Substitutions in a minibinder against an EVE domain protein

The target was a bacterial EVE domain protein.

Target sequence: MSSPRYFFAVFGNPSPPSKDTVESGIYHPHPKFAPFEPRPGDFLLLYCTNGYVRYAKSSPGYGVVVRHDDLTIEYDYHPFPKPFPIKDIRNAFRADDKAKLRNIRFSSHWLFELNKNSFLKAKEFG

Starting binder sequence: MSRREQFIEILRLLRRDFPDWAGWADFLLRALRNGEMDDADIEWELERAEGYYEILRRRAREEAAQ

Here is the predicted structure of the unmutated complex.
């Protein structure tokens, strides 16, 4: 049996469609990463860029993927009690994961795989 | 046609054909006009916008055929 995989999912502002929110359980990845990853049962650490006013520079929660097609990833949303700021995300991540955080201002809907320990350590802060 | 011009064109098509995506397209057009995107940003977002447009157009054609 394969283990679940872990991903960092970046939400820019505006998200496409402009009204989509982290709470909606819908994510539109860059088409380069659809349609095969992530798969049902995989985890998403959800991150909002500076332009996402409500949760700017923070992770409001994580998702557990339910369905994935060539346009969208649907997930069950699990909010953190408080948004988890980027500083704490950087501290939780392994160096290789941390390096991927550079220049994500216009990399909205940037999706990349995380090491399991980076995800679990980040989740412990939430 | 330049990458910048291709990007503007695809954003206008998305805006025209898929109104729910217009806010996103308008945000990017504004960022481009304001000099907030470098060439790497434009390449990334062009590829993304083209991918979305292709998928949305295909689904719209499939839906109309039902």
């Amino acid at each position: 049996m394969s283990s679940p995989r872990y991903f960092f999912a970046v939400f820019g502002n505006p998200s496409p469609p402009s009204k989509d929110t982290v709470e909606s359980g819908i994510y539109h990845p860059h088409p380069k990463f659809a349609p095969f990853e992530p798969r049902p049962g995989d985890f998403l650490l959800l991150y909002c860029t500076n332009g996402y006013v409500r949760y700017a520079k923070s992770s409001p929660g994580y998702g557990v993927v339910v369905r994935h097609d060539d346009l969208t990833i649907e997930y069950d949303y699990h909010p953190f009690p408080k948004p988890f700021p980027i500083k704490d995300i950087r501290n939780a991540f392994r160096a290789d994961d941390k390096a991927k955080l550079r220049n994500i201002r216009f990399s909205s809907h940037w999706l990349f795989e995380l090491n399991k320990n980076s995800f679990l350590k980040a989740k412990e802060f939430g | 046609m330049s990458r910048r011009e291709q990007f503007i064109e695809i954003l206008r098509l998305l805006r025209r054909d898929f109104p729910d995506w217009a806010g996103w397209a308008d945000f990017l057009l504004r960022a481009l006009r304001n000099g907030e995107m470098d060439d790497a940003d434009i390449e990334w977002e062009l590829e993304r916008a083209e991918g979305y447009y292709e998928i949305l157009r295909r689904r719209a054609r499939e839906e109309a055929a039902q």

All structures and effects described here are model predictions, and none was tested experimentally.

Round 1. The first entry changed the binder's E to Q at position 36 and R to V at position 59; predicted binding deteriorated relative to the starting design, which remained the parent. Loop residue 36 only grazed target F106 in either form. R59, on helix 3, had formed salt bridges with target D69 and D70 and rested against L71, whereas the short, uncharged valine made no lasting contact. That loss was the likelier cause, although the substitutions were not separated.

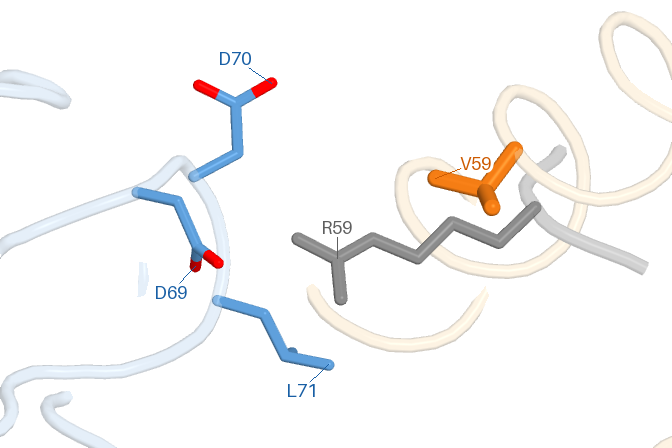
R to V at binder position 59 near target D69, D70 and L71, with the old side chain gray, the new one orange and target residues blue. These views use one predicted model apiece and draw its polar contacts as dashes; the text counts only contacts that most of the models share.

Round 2. Introducing E to I at position 45, on helix 3, gave much looser predicted binding, and the parent was kept. The glutamate had only brushed target S107 and S108, yet the variant could not be placed reliably on the target. Such faint contacts did not explain the loss, though a branched, nonpolar side chain may have suited these polar neighbors poorly.

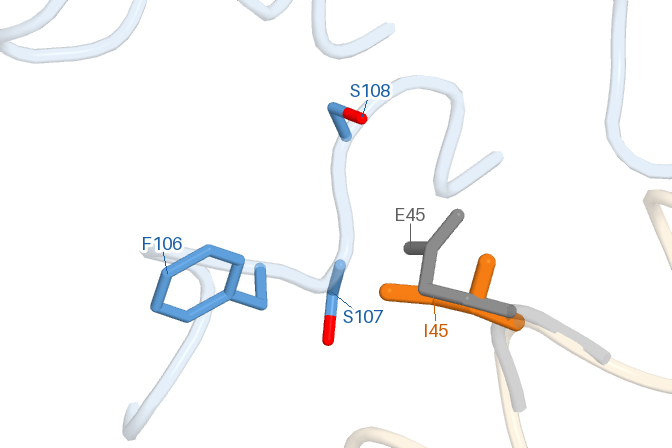
E to I at binder position 45, overlaid on the parent's pose, with target F106, S107 and S108.

Round 3. The modeled complex suggested that Y to H at position 52 greatly loosened binding, so it was dropped. On helix 3, the tyrosine had hydrogen-bonded to the backbone of target H28 and P29 while lying against H28, P31 and L71. With histidine, no dependable binding mode emerged. The smaller ring probably could not both cover that surface and reach the backbone.

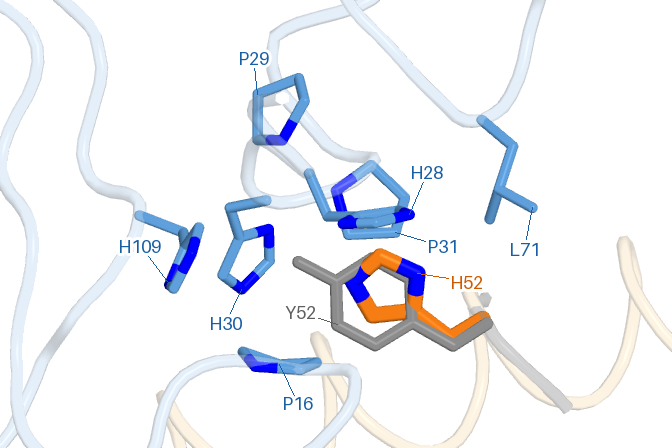
Y to H at binder position 52, with target P16, H28, P29, H30, P31, L71 and H109.

Round 4. With D to E at position 20 and E to N at position 47, the predicted grip was tighter, and the variant became the parent. On helix 2, D20 had leaned on target P17, while E20 merely skimmed P17 and S18. On helix 3, E47 had hardly met target H30 and K32, but N47 settled against K32. Binder I55 also gained contact with target P31, and binder Y52 lost its hydrogen bond to target P29. The closer fit at 47 may have helped, but neither substitution was tested alone.

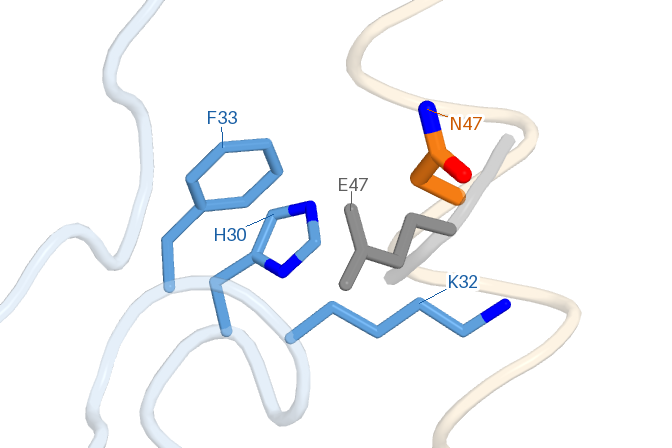
E to N at binder position 47, with target H30, K32 and F33.

Round 5. The next entry was R to G at position 48, on helix 3; predicted binding stayed about the same, and the parent was retained. Glycine kept the hydrogen bond from the binder's backbone to target H30 but gave up the arginine's packing against H30 and H109. Binder W21 and Y52 gained contact with target P16, and binder E45 bonded to target H109. Meanwhile, binder W44 lost a hydrogen bond to target S108, and binder I55 left target P31. The long side chain appeared dispensable, perhaps because these changes balanced.

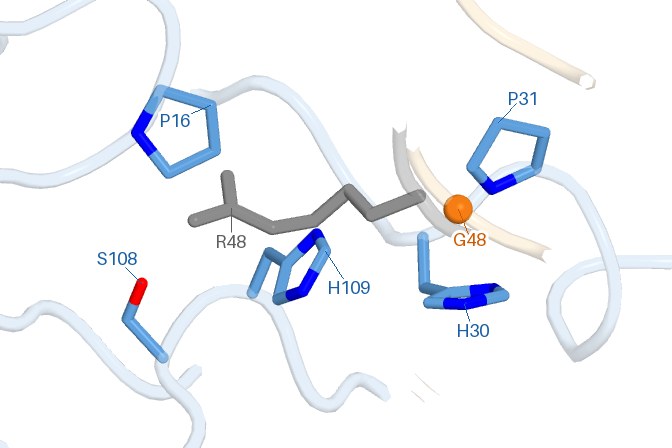
R to G at binder position 48, with target P16, H30, P31, S108 and H109.

Round 6. Introducing W to Y at position 44 together with I to F at position 55 made predicted binding far looser, and the pair was discarded. Both sites lay on helix 3. W44 had nestled among target H30, F33, F106, S107 and W110, with hydrogen bonds to H30 and the backbone of F106 and S108. I55 had touched target P31, D70 and L71. The variant had no trustworthy placement, and this round alone could not show which change was responsible.

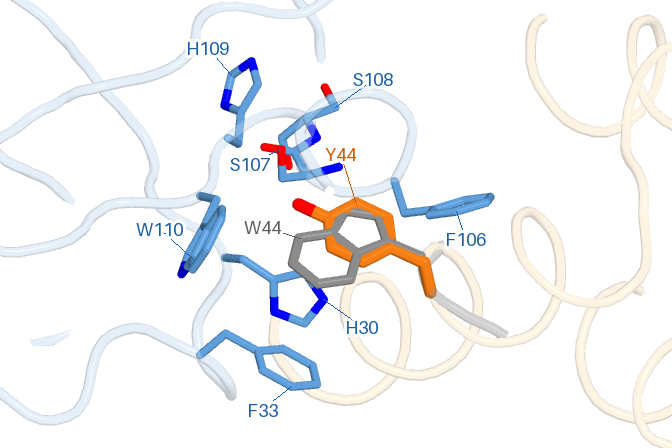
W to Y at binder position 44, overlaid on the parent's pose, with target H30, F33, F106, S107, S108, H109 and W110.

Round 7. Modeling suggested that W to Y at position 44, by itself, tightened binding, and this variant became the parent. Tyrosine kept the backbone hydrogen bond to target H30 and the packing with H30, F33 and W110, while giving up contacts with F106, S107 and S108. Binder W21, W24 and N47 gained contact with target P16, P14 and F33, respectively, although binder I55 left target P31. The smaller ring may have let the binder seat better. This also implicated phenylalanine at 55, alone or in combination, in the previous round's loss.

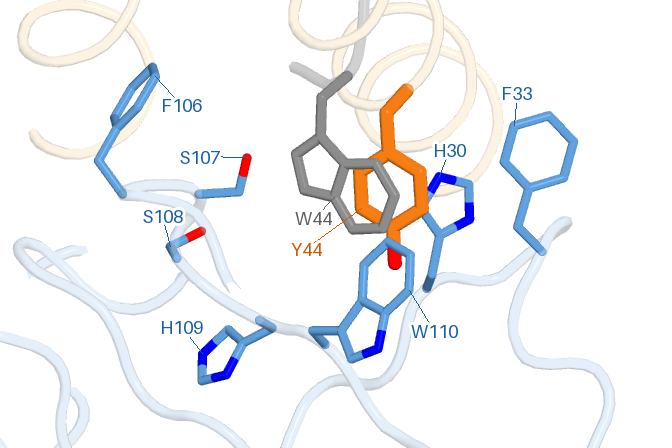
W to Y at binder position 44, with target H30, F33, F106, S107, S108, H109 and W110.

Round 8. The variant with D to E at position 41 and R to A at position 48 had a tighter predicted grip and took over as parent. On helix 3, the longer E41 preserved the salt bridge to target R105 and also reached F106. A48 kept the backbone hydrogen bond and packing with target H30 but shed the arginine's contacts with H109. Binder Y44 now lay against target H109, and binder E45 hydrogen-bonded to it. Trimming residue 48 plausibly made room for them, though the gain could not be assigned to either substitution.

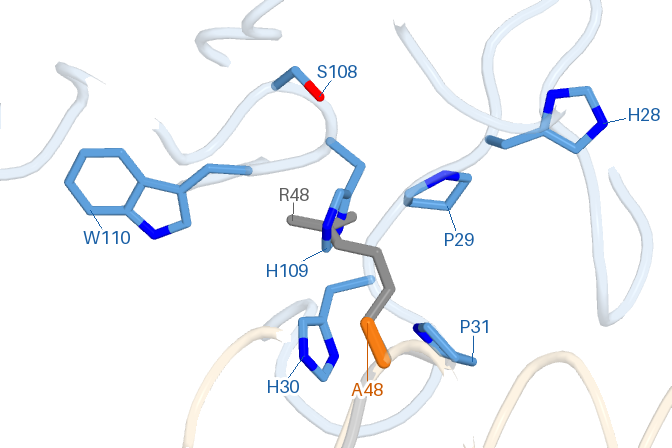
R to A at binder position 48, with target H28, P29, H30, P31, S108, H109 and W110.

Round 9. For E to R at position 41, predicted binding was essentially unchanged, and the parent stayed. The charge reversal replaced the salt bridge to target R105 and the contact with F106 with a hydrogen bond to S107. The salt bridge therefore seemed replaceable, at least by a long polar side chain that found another partner.

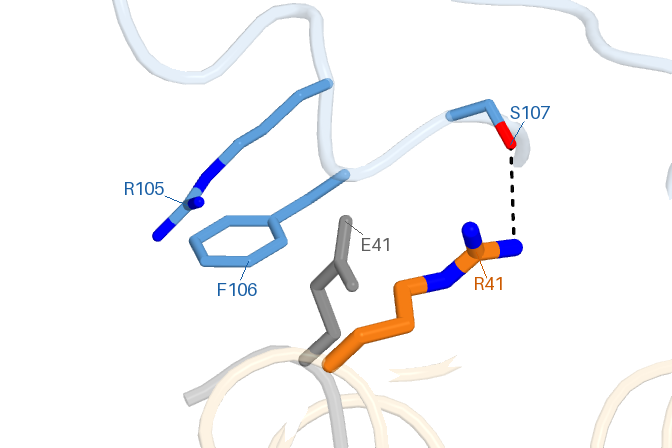
E to R at binder position 41, with target R105, F106 and S107.

Round 10. Introducing N to D at position 47 gave looser predicted binding, so asparagine was kept. It had rested against target K32 and F33, whereas aspartate touched only K32 and formed no salt bridge with it. Since the side chains are nearly the same size, a neutral amide probably suited the edge of the F33 ring better than a charged group did.

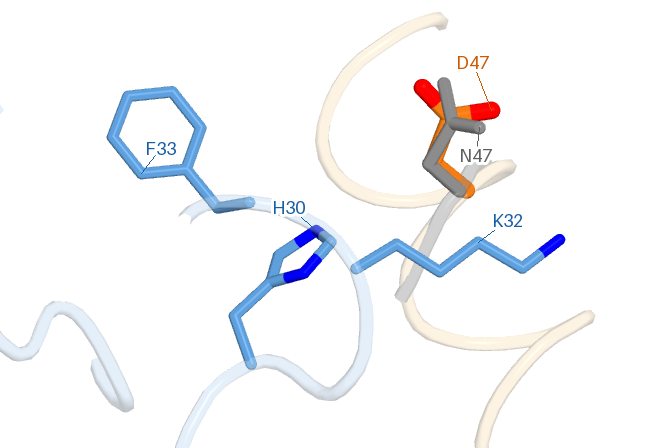
N to D at binder position 47, with target H30, K32 and F33.

Round 11. In the model, F to L at position 7 combined with N to D at position 47 loosened binding, and neither was adopted. Residue 7, on helix 1, had no persistent contact with the target in either form. D47 again kept target K32 and lost F33. The result echoed the previous round, with no sign that the leucine compensated.

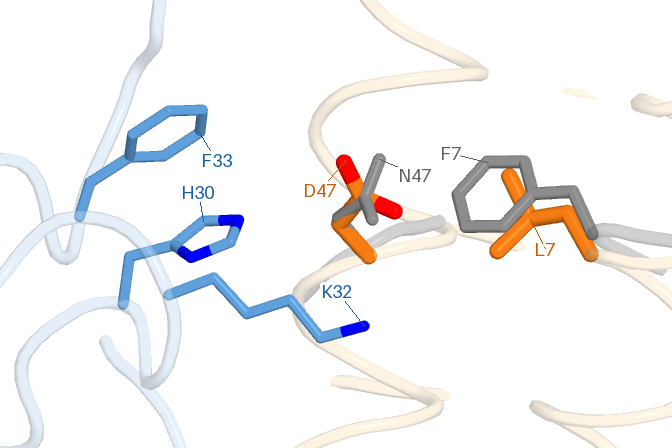
N to D at binder position 47 and F to L at position 7, with target H30, K32 and F33.

Round 12. With E to F at position 41 and A to S at position 48, the predicted grip was looser, and the parent stood. F41 lay against target F106 and S107 but lost the salt bridge to R105. S48 met target H30 just as alanine had. Unlike the earlier arginine, phenylalanine offered no substitute polar bond, which may explain the decline, though a cost from the serine could not be excluded.

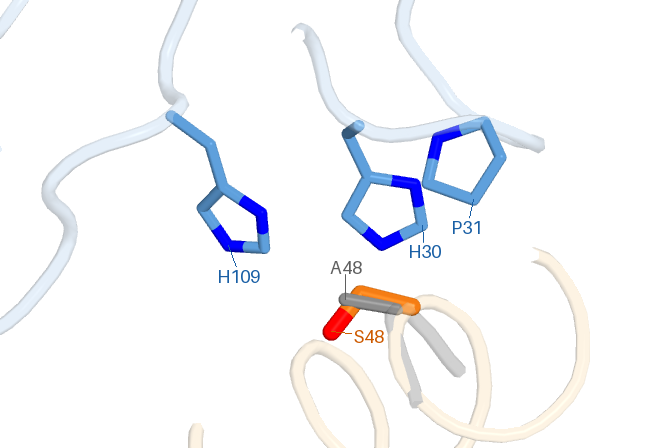
A to S at binder position 48, with target H30, P31 and H109.

Round 13. This entry paired Y to F at position 52 with I to L at position 55; predicted binding deteriorated sharply, and both were rejected. Y52 had contacted target P16, H28, P31 and L71 and bonded to the backbone of H28 and P29, while I55 had lain against target D70 and L71. No reliable complex was obtained. Removing the tyrosine hydroxyl was a plausible cause, but the different branching of leucine may also have mattered.

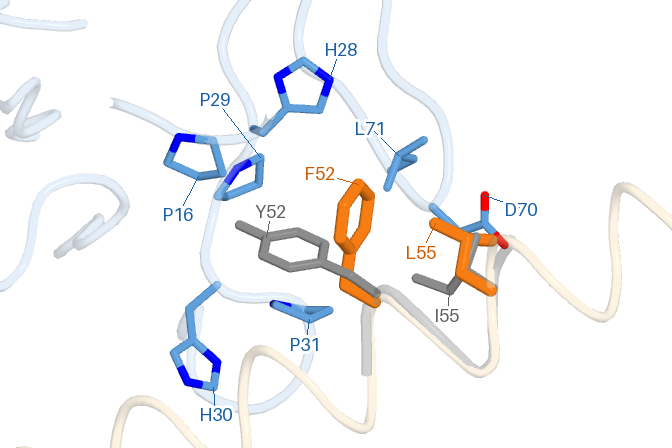
Y to F at binder position 52 and I to L at position 55, overlaid on the parent's pose, with target P16, H28, P29, H30, P31, D70 and L71.

Round 14. Introducing W to F at position 21 and I to D at position 55 gave far looser predicted binding, leaving the parent in place. On helix 2, W21 had spanned target P16, P17, H28 and L71, and binder I55 had adjoined target D70 and L71. The variant's position on the target was uncertain. Phenylalanine offered less ring surface, and aspartate would have set a negative charge beside target D70, so either could have done the damage.

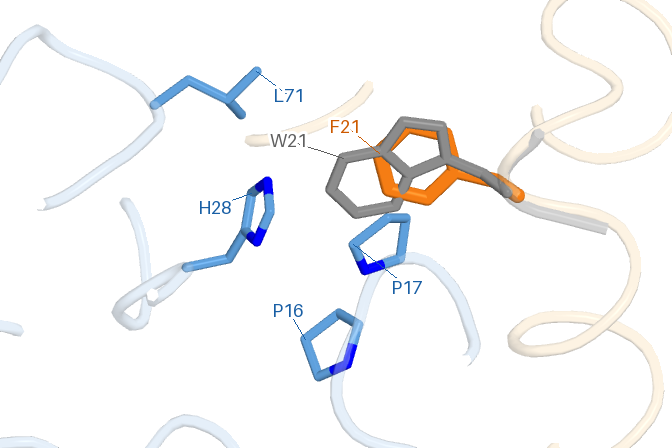
W to F at binder position 21, overlaid on the parent's pose, with target P16, P17, H28 and L71.

Round 15. Modeling suggested that E to L at position 20 with L to P at position 56 greatly loosened binding, and the pair was set aside. E20 had only skimmed target P17 and S18, and binder L56 had scarcely reached target L71, so lost contacts did not account for the absence of a credible complex. Proline lacks the backbone NH that a helix needs and may have distorted helix 3 near binder I55 and R59.

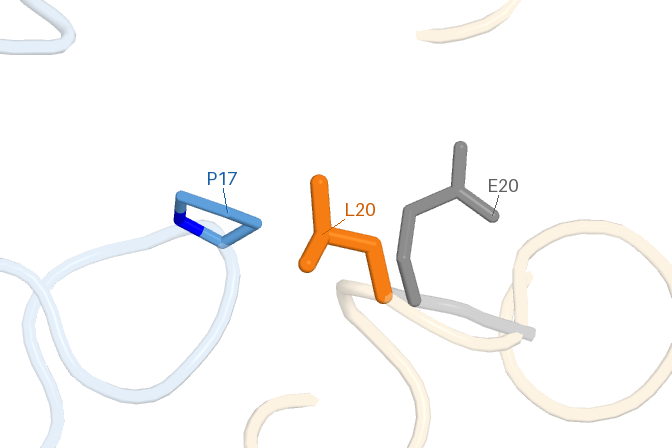
E to L at binder position 20, overlaid on the parent's pose, with target P17.

Round 16. The variant with N to S at position 47 and Y to Q at position 52 had a much looser predicted grip and was not kept. It found no convincing placement. The shorter serine may have missed target K32 and F33, and glutamine had no ring to lay against target P16, H28, P31 and L71. Position 52 was the stronger suspect, given the lone histidine substitution in round 3.

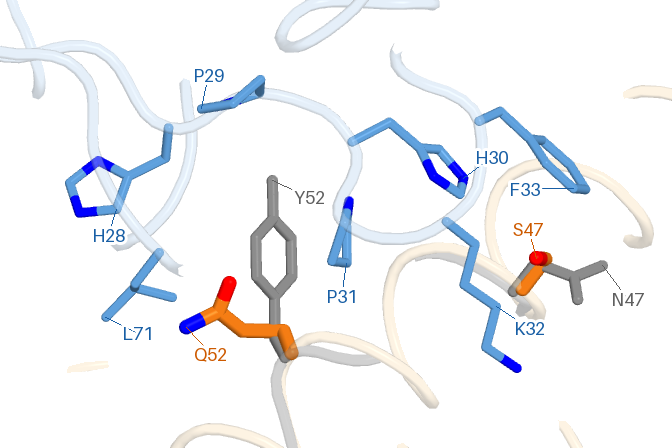
Y to Q at binder position 52 and N to S at position 47, overlaid on the parent's pose, with target H28, P29, H30, P31, K32, F33 and L71.

Round 17. For G to I at position 23 with W to L at position 24, both on helix 2, predicted binding deteriorated greatly, and the parent was retained. W24 had covered target P14, P16 and P17, with a hydrogen bond between its backbone and that of P17, whereas L24 only grazed S15. Residue 23 stayed at the fringe of this target loop. Binder W21 also lost target P16 and P17, and binder F27 lost target P14. Prolines stack well against aromatic rings, so removing the tryptophan, adding bulk at 23, or both probably unseated the helix.

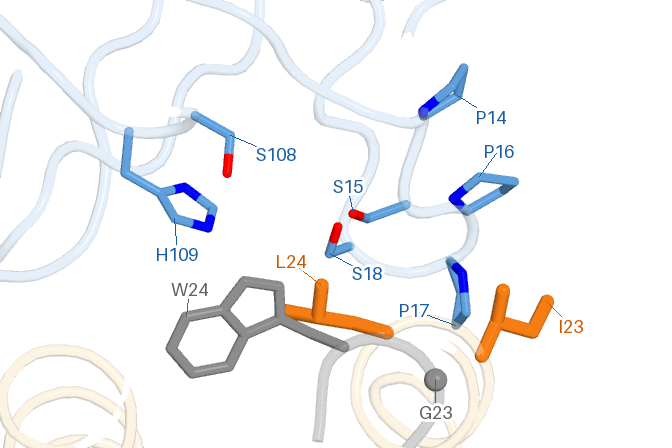
W to L at binder position 24 and G to I at position 23, with target P14, S15, P16, P17, S18, S108 and H109.

Round 18. Introducing R to F at position 59 made predicted binding much looser, so arginine stayed. No well-defined complex remained. Phenylalanine might have matched the arginine's contact with target L71, but it could not form salt bridges with D69 and D70. A nonpolar ring was probably a poor neighbor for that acidic patch.

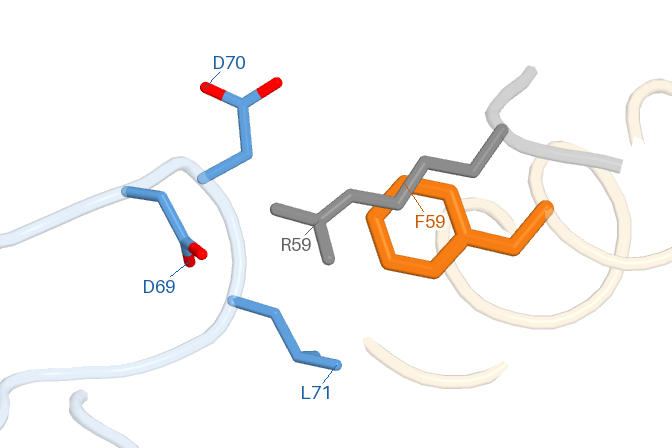
R to F at binder position 59, with target D69, D70 and L71.

Round 19. The modeled complex suggested that E to Q at position 50 with R to H at position 59 loosened binding, and the parent was kept. On helix 3, the salt bridge from E50 to target K32 became a hydrogen bond. H59 still touched target L71 and hydrogen-bonded to D70 but lost the salt bridges to D69 and D70. Binder W24 also left target P14. Neutral hydrogen bonds apparently fell short of the charge pairs, though the cost could not be divided between the sites.

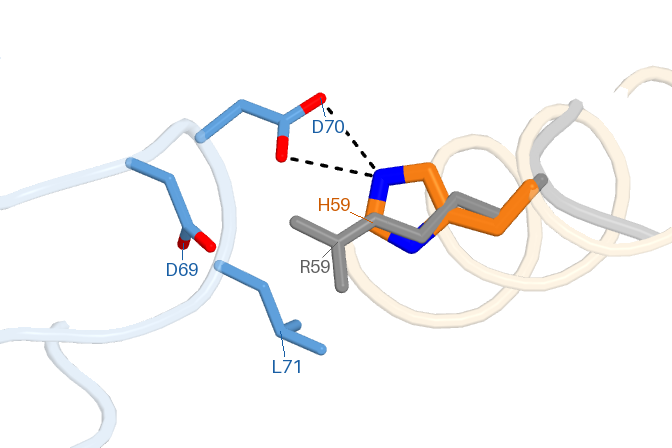
R to H at binder position 59, with target D69, D70 and L71.

The best design was the parent from round 8, with a confidently modeled interface and far better predicted binding than the start. It carried D to E at position 20, D to E at 41, W to Y at 44, E to N at 47 and R to A at 48.

Final binder sequence: MSRREQFIEILRLLRRDFPEWAGWADFLLRALRNGEMDDAEIEYELNAAEGYYEILRRRAREEAAQ

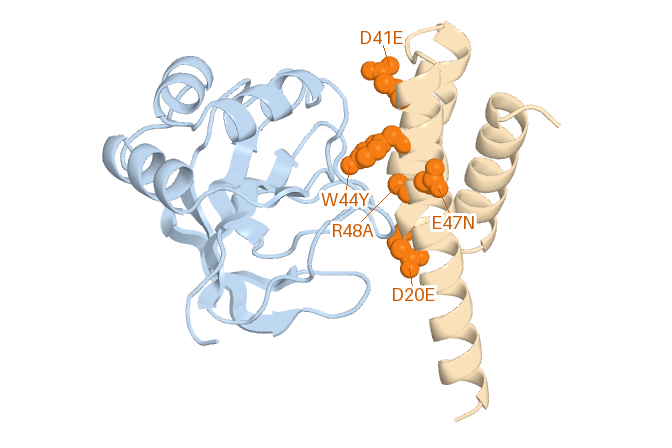
The whole final complex, with the target pale blue, the binder pale orange and side chains that differ from the start shown as orange spheres.

Against this target, the predictions favored aromatic side chains over the proline-rich loops. Binder W21, W24 and F27 covered the target loop from N13 to P17, although the tryptophans were replaced only in paired substitutions and F27 was never varied. Binder position 52 favored tyrosine, whose ring and hydroxyl suited the surface and backbone around target H28 to P31. At binder position 44, tyrosine did better than tryptophan beside target H30, F33 and W110.

Nearby, the predictions favored neutral asparagine at binder position 47 and accommodated a small residue at 48, with binder E45 bonding to target H109. Binder position 41 accepted a long polar side chain of either charge. Elsewhere, the favored design matched charges, with binder R58 and R59 facing the acidic patch at target D69 and D70, and binder E50 facing target K32. Binder I55 supplied a compact nonpolar contact with target L71.

The predictions argued against replacing binder Y52 or R59, and against isoleucine at 45 or aspartate at 47. With less certainty, because the evidence came from paired changes, they also disfavored shrinking the tryptophans at 21 and 24, replacing I55, or putting proline into helix 3.